# Fitting a helical minibinder to a fungal metalloproteinase

The surface covered by this binder, on an extracellular metalloproteinase from Orbiliaceae, is a patch of strands bordered by loops. On one side lie the start of the chain and a loop bearing valine and tyrosine. On the other, a methionine leads into a run of histidines and aspartates.

Target sequence: MSFSWRINVTVVNNSESDMHYENCSPQVMHHDDPPTVPKGSKKTFIVSFSGADVGDHYIQYSHSGESVRLYFQSKRSTNSPITTNDPENDRRIRSSSNSGPGVYDRSVEYHVAEGLHKG

Starting binder, 71 residues: SETRRRYERFKRRKHRTFDEASRYFDRAAALAKQGKEESPEFQRVQARLDELFAESAYVNQQKKRLKKLMQ

Co-folded model of the target and the binder:
């Protein structure tokens, strides 16, 4: 049995480089491509993901000549929180999630800082 | 061109797939609020969502291929 989620994603670009959408993992669904997040701005958009695949779920952006991945995952329960990036894996990213008013109304927020390998 | 027309058809198919999934997410949420996560109906809703996710992955793959052909 798998669970599928619909989430609001906010990306806050706290850097001097624009973030351009590249791709997402196969089990992520979106209506339109996630938007470009200009330097110093934030954008919010909706994606869905399936818990049927236990692999990583992510949205990938370009940033300063590199790729950054915004991770999210949930346990196989309708009441489980969404887990996001581990700061030890990429210190540019700080992330959090919260419960929404409904079972599938979750939010995740990513704050992307300037990278150490600025190109 | 035929490539552009195919791309546009897949784009519309992606939108329809997303819209259908949205309706099933709404149904799943309603069932969960009623405590029916173990019901056969909830299982059928989740199974349909799995199919829609597989369809979306296929559609995205085809759109990507066609976009490369159009430059």
């Amino acid at each position: 049995m798998s669970f599928s989620w619909r989430i609001n994603v906010t990306v806050v670009n706290n850097s001097e480089s624009d973030m351009h959408y590249e791709n997402c993992s196969p089990q992520v669904m979106h209506h339109d491509d996630p938007p470009t997040v200009p330097k110093g701005s934030k954008k919010t958009f909706i994606v869905s993901f399936s818990g049927a695949d236990v692999g990583d779920h992510y949205i990938q952006y370009s940033h300063s000549g590199e790729s950054v991945r915004l991770y999210f995952q949930s346990k196989r329960s309708t009441n489980s929180p969404i887990t996001t990036n581990d700061p030890e894996n990429d210190r540019r990213i700080r992330s959090s999630s919260n419960s929404g008013p409904g079972v599938y109304d979750r939010s995740v927020e990513y704050h992307v800082a300037e990278g150490l390998h600025k190109g | 061109s035929e490539t552009r027309r195919r791309y546009e058809r897949f784009k519309r198919r992606k939108h329809r797939t997303f819209d259908e999934a949205s309706r099933y997410f709404d149904r799943a949420a309603a069932l969960a609020k009623q405590g029916k996560e173990e019901s056969p109906e909830f299982q059928r809703v989740q199974a349909r969502l799995d199919e829609l996710f597989a369809e979306s992955a296929y559609v995205n793959q085809q759109k990507k291929r066609l976009k490369k052909l159009m430059q």

The binder laid two helices across this patch, and a script chose substitutions to try on the best design so far, called the working design. Plausible as they may look, all structures and binding effects here were computed, not measured.

## 1. Lys14Gln + Thr17Val

Lys14Gln + Thr17Val greatly improved predicted affinity. In the first helix, Lys14 had packed against and hydrogen-bonded to the target's His30, whereas Gln14 bonded to its backbone. Thr17 had only grazed the target's Met29, while Val17 packed against it. Trading a hydroxyl for a methyl plausibly suited that greasy neighbour, though the pair was only tested together. This became the working design.

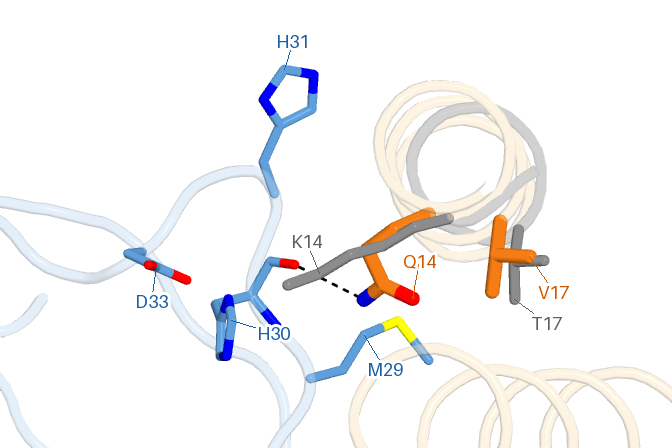
Lys14Gln + Thr17Val near target Met29, His30, His31 and Asp33, with old side chains gray, new ones orange and target residues blue. The close-ups each come from a single predicted structure, whose polar contacts are dashed; the text follows the consensus of the predictions, so the two can differ.

## 2. Phe25Ile + Ala29Gly

Given Phe25Ile + Ala29Gly, modelled binding rose. Phe25, in the first helix, had spread over the target's Ser4, Trp5, Arg6, Ser48 and Tyr104; Ile25 kept only Ser4 and Arg6. Gly29, like the alanine, just brushed target Val103 and Tyr104, but binder Ala32 and Lys33 now packed on Val103. Smaller side chains may have let the helix settle closer to that loop. Both were carried forward.

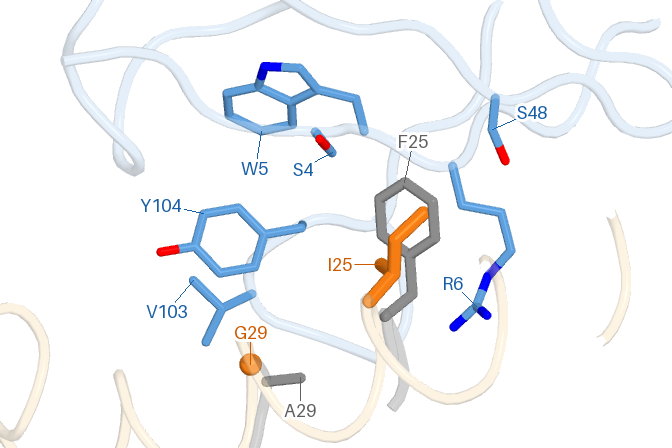
Phe25Ile + Ala29Gly with target Ser4, Trp5, Arg6, Ser48, Val103 and Tyr104.

## 3. Ile25Met + Arg27Ile + Lys63Met

With Ile25Met + Arg27Ile + Lys63Met in the binder, predicted affinity fell. Met25 added the target's Trp5 to the isoleucine's contacts, and position 27 had no lasting contact either way. In the second helix, Met63 gave up lysine's light touch on target Asp33, along with a complementary charge. Binder Gln14 also lost its backbone bond. The working design stayed as it was.

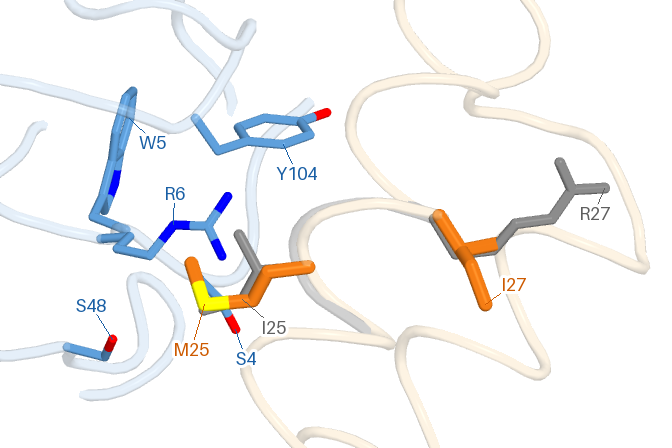
Ile25Met + Arg27Ile with target Ser4, Trp5, Arg6, Ser48 and Tyr104.

## 4. Ala21Lys + Ile25Thr

The Ala21Lys + Ile25Thr variant's computed affinity was far lower than the working design's. Ala21 had rested on the target's Met29, and Ile25 on its Ser4 and Arg6. The variant could not be placed reliably, so its contacts are unknown. A long, charged lysine may have been hard to fit where a methyl had sat. Neither substitution was kept.

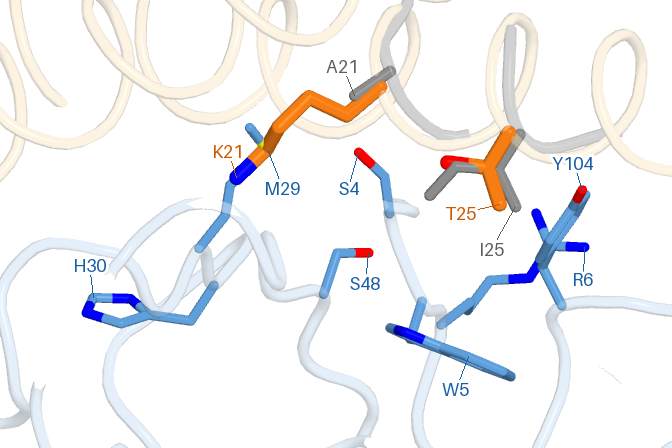
Ala21Lys + Ile25Thr laid onto the earlier design's pose, with target Ser4, Arg6, Met29 and Tyr104.

## 5. Gln14Thr + Leu49Pro

Predicted affinity for Gln14Thr + Leu49Pro went down sharply. The shorter Thr14 lost the bond to the target's His30 backbone and only skimmed Met29, which binder Val17 and Ala21 stopped packing against. Pro49 pressed on target Ser4 more than leucine had, but proline lacks the backbone NH a helix relies on and may have distorted the second helix. The variant was dropped.

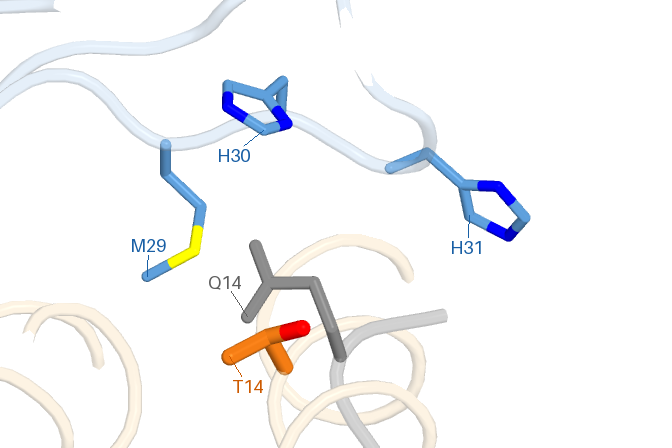
Gln14Thr with target Met29, His30 and His31.

## 6. Gln46Thr + Leu49Ala

Gln46Thr + Leu49Ala was expected to lower affinity substantially. Gln46, in the second helix, had bonded to the target's Ser2 backbone; Thr46 merely grazed Phe3. Ala49 lost leucine's faint contact with target Ser4. Since alanine suits helices and that contact was so light, Leu49 may have mattered for packing within the binder, though the threonine could also have been responsible. Both were discarded.

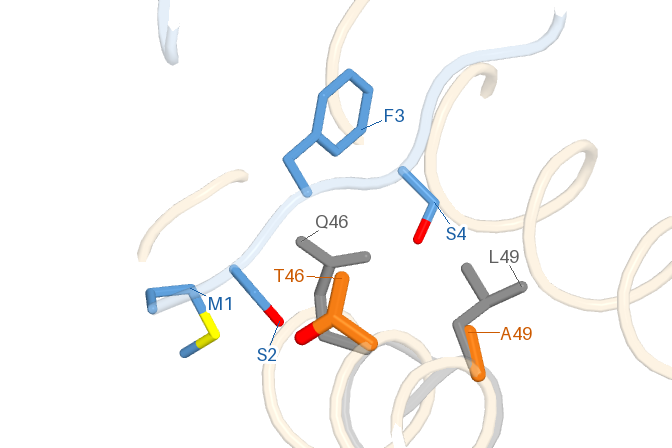
Gln46Thr + Leu49Ala with target Met1, Ser2, Phe3 and Ser4.

## 7. Gln14His + Lys33Val + Leu52Asn

Gln14His + Lys33Val + Leu52Asn left predicted affinity about where it was. His14 preserved the bond to the target's His30 backbone and added packing, suggesting that another polar side chain of enough reach could do glutamine's job. Val33 loosened lysine's contact with target Val103, and Asn52 brushed target Met29 as leucine had. The working design was unchanged.

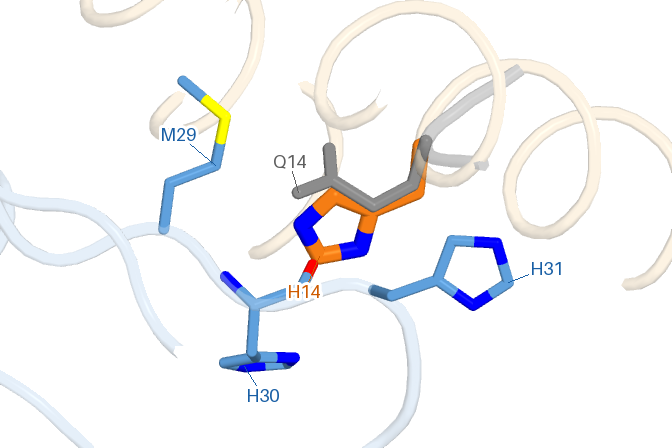
Gln14His with target Met29, His30 and His31.

## 8. Phe18Tyr + Lys63Arg

Modelled binding stayed roughly level with Phe18Tyr + Lys63Arg. In the first helix, Tyr18 kept phenylalanine's contacts with the target's Met29, His30 and His31, but lost Ile46. Arg63 turned a light touch on target Asp33 into a salt bridge. The ring and the positive charge both survived, which may explain why little changed. Neither substitution was adopted.

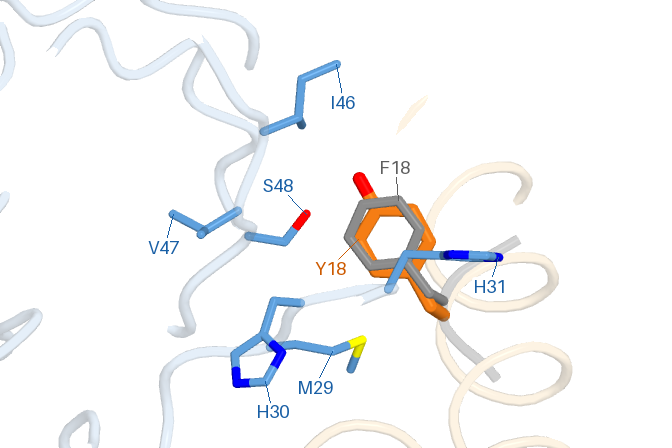
Phe18Tyr with target Met29, His30, His31 and Ile46.

## 9. Ala21Ile + Ile25Phe + Phe42Met

Putting Ala21Ile + Ile25Phe + Phe42Met into the binder made predicted affinity fall steeply. Unlike alanine, Ile21 did not pack on the target's Met29 and only skimmed Ser48; binder Val17 lost Met29 too. Phe25 regained target Trp5 and Tyr104, while Met42, in the second helix, kept Tyr104 but lost Phe3. Extra bulk at binder positions 21 and 25 may have propped the first helix away. The variant was set aside.

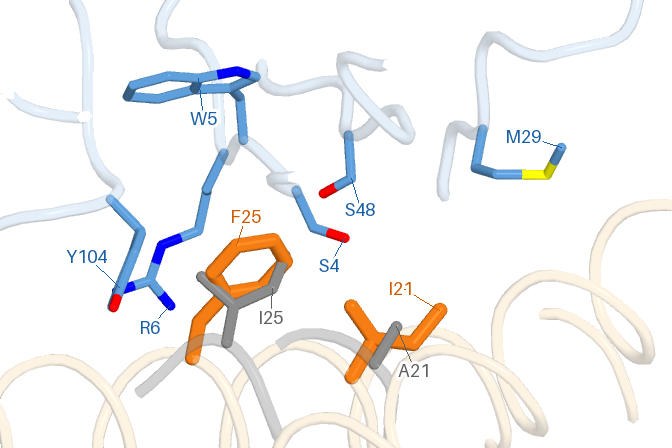
Ala21Ile + Ile25Phe with target Ser4, Trp5, Arg6, Met29, Ser48 and Tyr104.

## 10. His15Gln + Gln46Phe + Asn60Gln

Computed affinity was higher for His15Gln + Gln46Phe + Asn60Gln than for the working design. Gln15 retained histidine's packing on the target's His31 and its bond to Asp32. Phe46 traded a bond to the target's Ser2 backbone for packing across Met1, Phe3, Ser4 and Tyr104, a largely hydrophobic corner suited to a ring. In the second helix, Asn60 had scarcely reached target Val28 and His30; Gln60, one methylene longer, bonded to the backbone of both. Either new fit could have helped, and this became the working design.

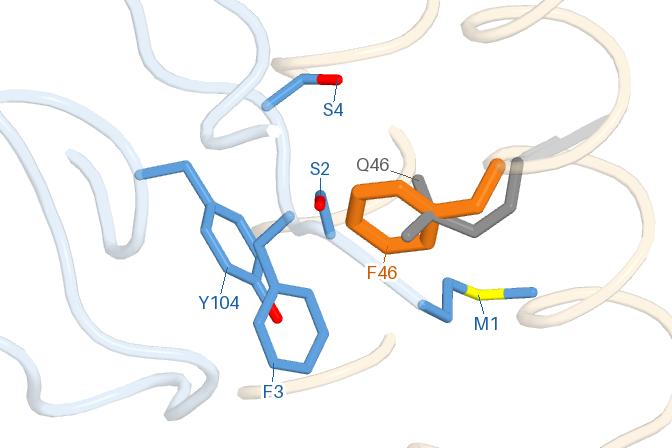
Gln46Phe with target Met1, Ser2, Phe3, Ser4 and Tyr104.

## 11. Gln15His + Gly29Asn

Predicted affinity for Gln15His + Gly29Asn stayed about the same. His15 kept the bond to the target's Asp32. Where glycine had made little contact, Asn29 packed on target Gly102 and Tyr104 and bonded to Asp105 and the backbone of Val103 and Tyr104. Those bonds may only have replaced bonds to water, and binder Ile25 and Lys33 lost some packing. The working design stood.

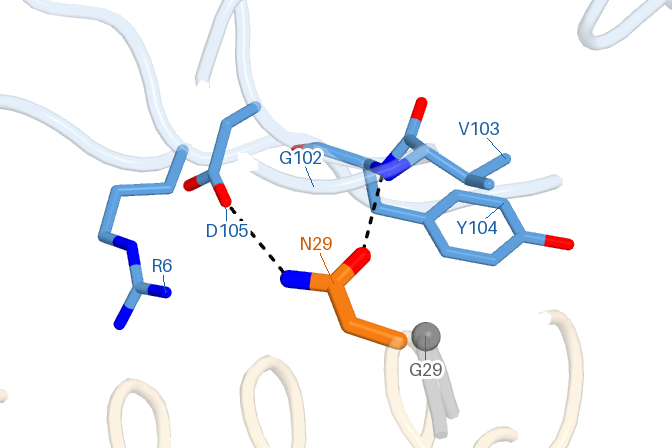
Gly29Asn with target Gly102, Val103, Tyr104 and Asp105.

## 12. Tyr7Leu + Gln14Met + Ala21Phe

Tyr7Leu + Gln14Met + Ala21Phe was expected to reduce affinity greatly. Leu7 lost tyrosine's glancing contact with the target's Asp33. Met14 packed on target His31 but lost the His30 backbone bond. Phe21 lay against target Ser4 and Ser48 instead of Met29, and binder Val17 again let go of that methionine. Crowding at position 21 was a likely contributor, and nothing was carried forward.

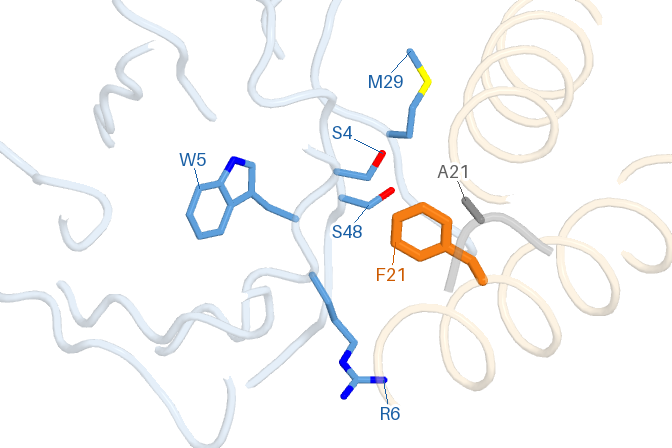
Ala21Phe with target Ser4, Trp5, Arg6, Met29 and Ser48.

## 13. Phe46His + Ala57His + Gln60Arg

Phe46His + Ala57His + Gln60Arg left modelled affinity essentially as it was. His46 kept the target's Met1 and Phe3, exchanging Ser4 and Tyr104 for a bond to the Ser2 backbone. His57 sat on target Pro26 as alanine had. Arg60 lost glutamine's bond to target His30 but bonded to Asn23 and the backbone of Cys24, Ser25, Pro26 and Val28. Gains and losses may have cancelled, and the working design remained.

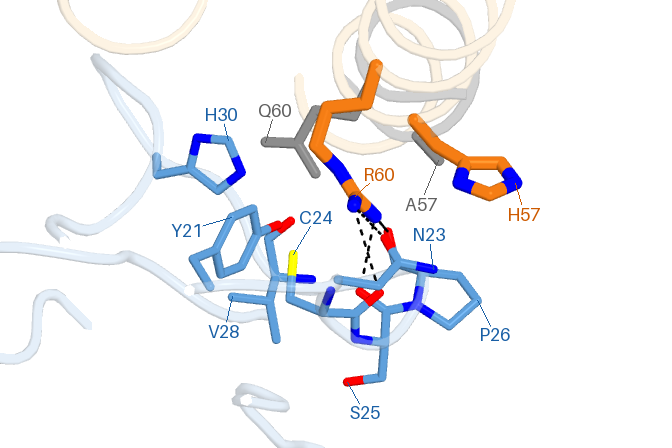
Gln60Arg + Ala57His with target Asn23, Cys24, Ser25, Pro26, Val28 and His30.

## 14. Phe18Val + Lys63Glu

Given Phe18Val + Lys63Glu, predicted binding dropped heavily. Phe18 had spanned the target's Met29, His30, His31, Ile46 and Val47; the small valine reached only Met29 and His31. Lys63 had by now formed a salt bridge with target Asp33, which Glu63, sharing aspartate's charge, could not maintain. Lost packing and reversed charge could each have hurt, and neither substitution was retained.

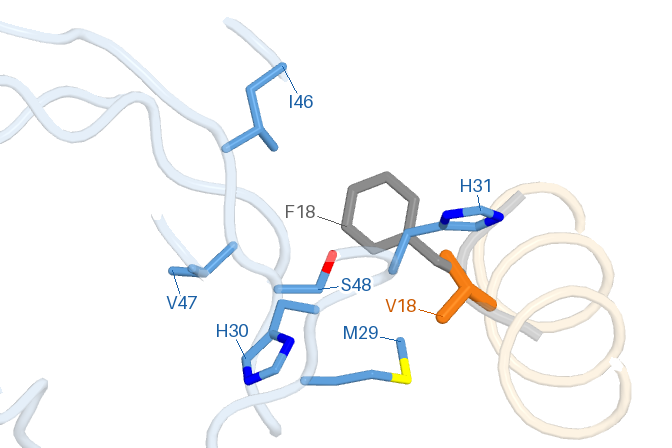
Phe18Val with target Met29, His30, His31, Ile46 and Val47.

## 15. Asp26Glu + Leu49Asp

When Asp26Glu + Leu49Asp went into the binder, computed affinity fell a long way. Asp26, in the first helix, had formed a salt bridge with the target's Arg6, while Leu49 had just touched Ser4. No trustworthy structure of the complex emerged. Glutamate preserved the charge, so suspicion fell more on replacing a hydrophobic leucine with an acid, though this was not isolated. The variant was abandoned.

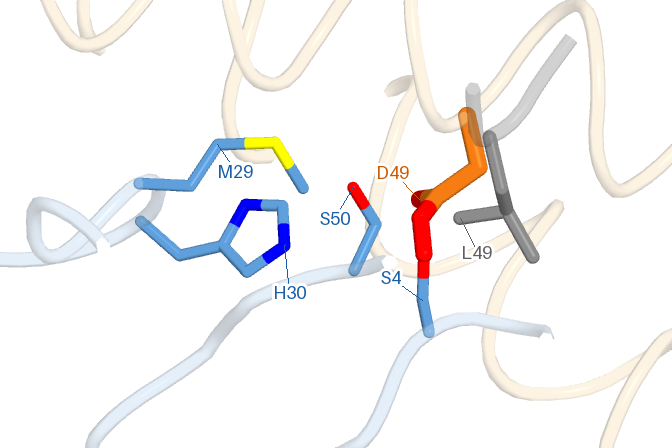
Leu49Asp with target Ser4, Met29, His30 and Ser50.

## 16. Asp19His + Phe46Val

The Asp19His + Phe46Val variant's predicted affinity roughly matched the working design's. In the first helix, His19 packed on and bonded to the target's His31, which aspartate had hardly touched. Val46 left phenylalanine's corner for target Trp5 and Arg76, and binder Ile25 and Ala28 also met Trp5. These contacts may have compensated for the missing ring. The working design carried on unchanged.

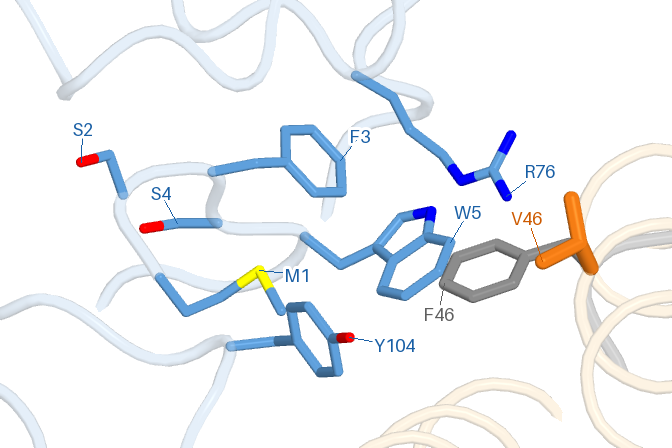
Phe46Val with target Met1, Phe3, Ser4, Trp5, Arg76 and Tyr104.

## 17. Phe53Tyr + Gln60Arg

Predicted affinity went down for Phe53Tyr + Gln60Arg. In the second helix, Tyr53 kept phenylalanine's packing on the target's Ser4, Gln27, Met29, Ser48, Phe49 and Ser50, adding bonds to Ser48 and the Phe49 backbone. Arg60 bonded to the backbone of target Cys24 and Val28 but lost His30, and binder Lys67 lost its salt bridge to target Asp33. Burying a hydroxyl may have been costly, but the contacts did not settle the cause. Both were left behind.

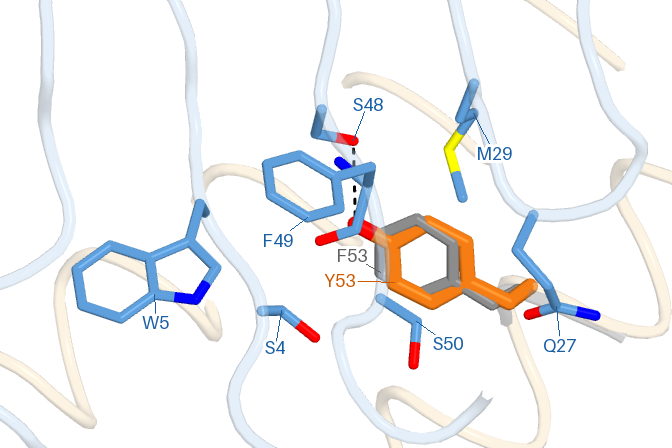
Phe53Tyr with target Ser4, Gln27, Met29, Ser48, Phe49 and Ser50.

## 18. Gly29Trp + Ala57Phe

Gly29Trp + Ala57Phe was expected to weaken affinity. Unlike glycine, Trp29 packed widely, on the target's Phe3, Trp5, Thr78, Gly102 and Val103, and bonded to the Ser4 backbone. Phe57 simply kept alanine's contact with target Pro26. Binder Ile25 and Asp26 both lost target Arg6, suggesting that the large ring had displaced its own helix. The variant was not kept.

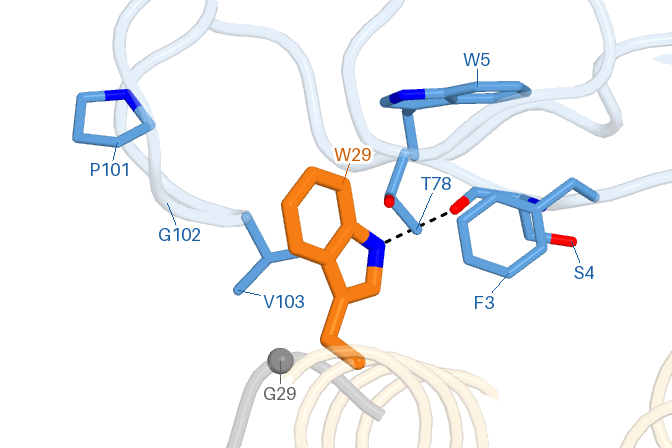
Gly29Trp with target Phe3, Ser4, Trp5, Thr78, Gly102 and Val103.

## What this target wants from a binder

The best design was variant 10, carrying Lys14Gln + His15Gln + Thr17Val + Phe25Ile + Ala29Gly + Gln46Phe + Asn60Gln. It had a confidently modelled interface and was predicted to bind far better than the start.

Final sequence: SETRRRYERFKRRQQRVFDEASRYIDRAGALAKQGKEESPEFQRVFARLDELFAESAYVQQQKKRLKKLMQ

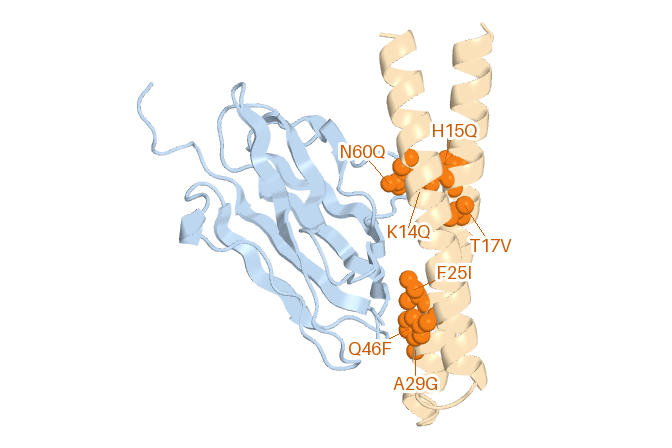
The final complex, with the target pale blue, the binder pale orange and side chains that differ from the start as orange spheres.

The predictions favored a close hydrophobic fit around the target's Met29: valine at binder position 17, a small alanine at 21, phenylalanine or tyrosine at 18, and phenylalanine at 53. Toward the target's Arg6 and Tyr104, they favored a compact isoleucine at 25 and glycine at 29, with asparagine tolerated there. Phenylalanine at 46 covered the start of the target's chain, though histidine and valine also appeared in equally rated variants.

Around this core, the predictions favored glutamine or histidine at binder positions 14 and 15 and glutamine at 60, bonding to the target's histidine-bearing loop. Charges paired up, with binder Asp26 facing target Arg6 and binder Lys63 and Lys67 facing target Asp33.

Substitutions always came in groups, so the warnings are inferences. The predictions argued against enlarging binder Ala21, replacing Leu49 despite its slight contact, shrinking Phe18, removing the positive charge at 63, or putting tryptophan at 29. Extra contacts at one position often came with losses elsewhere and no predicted gain.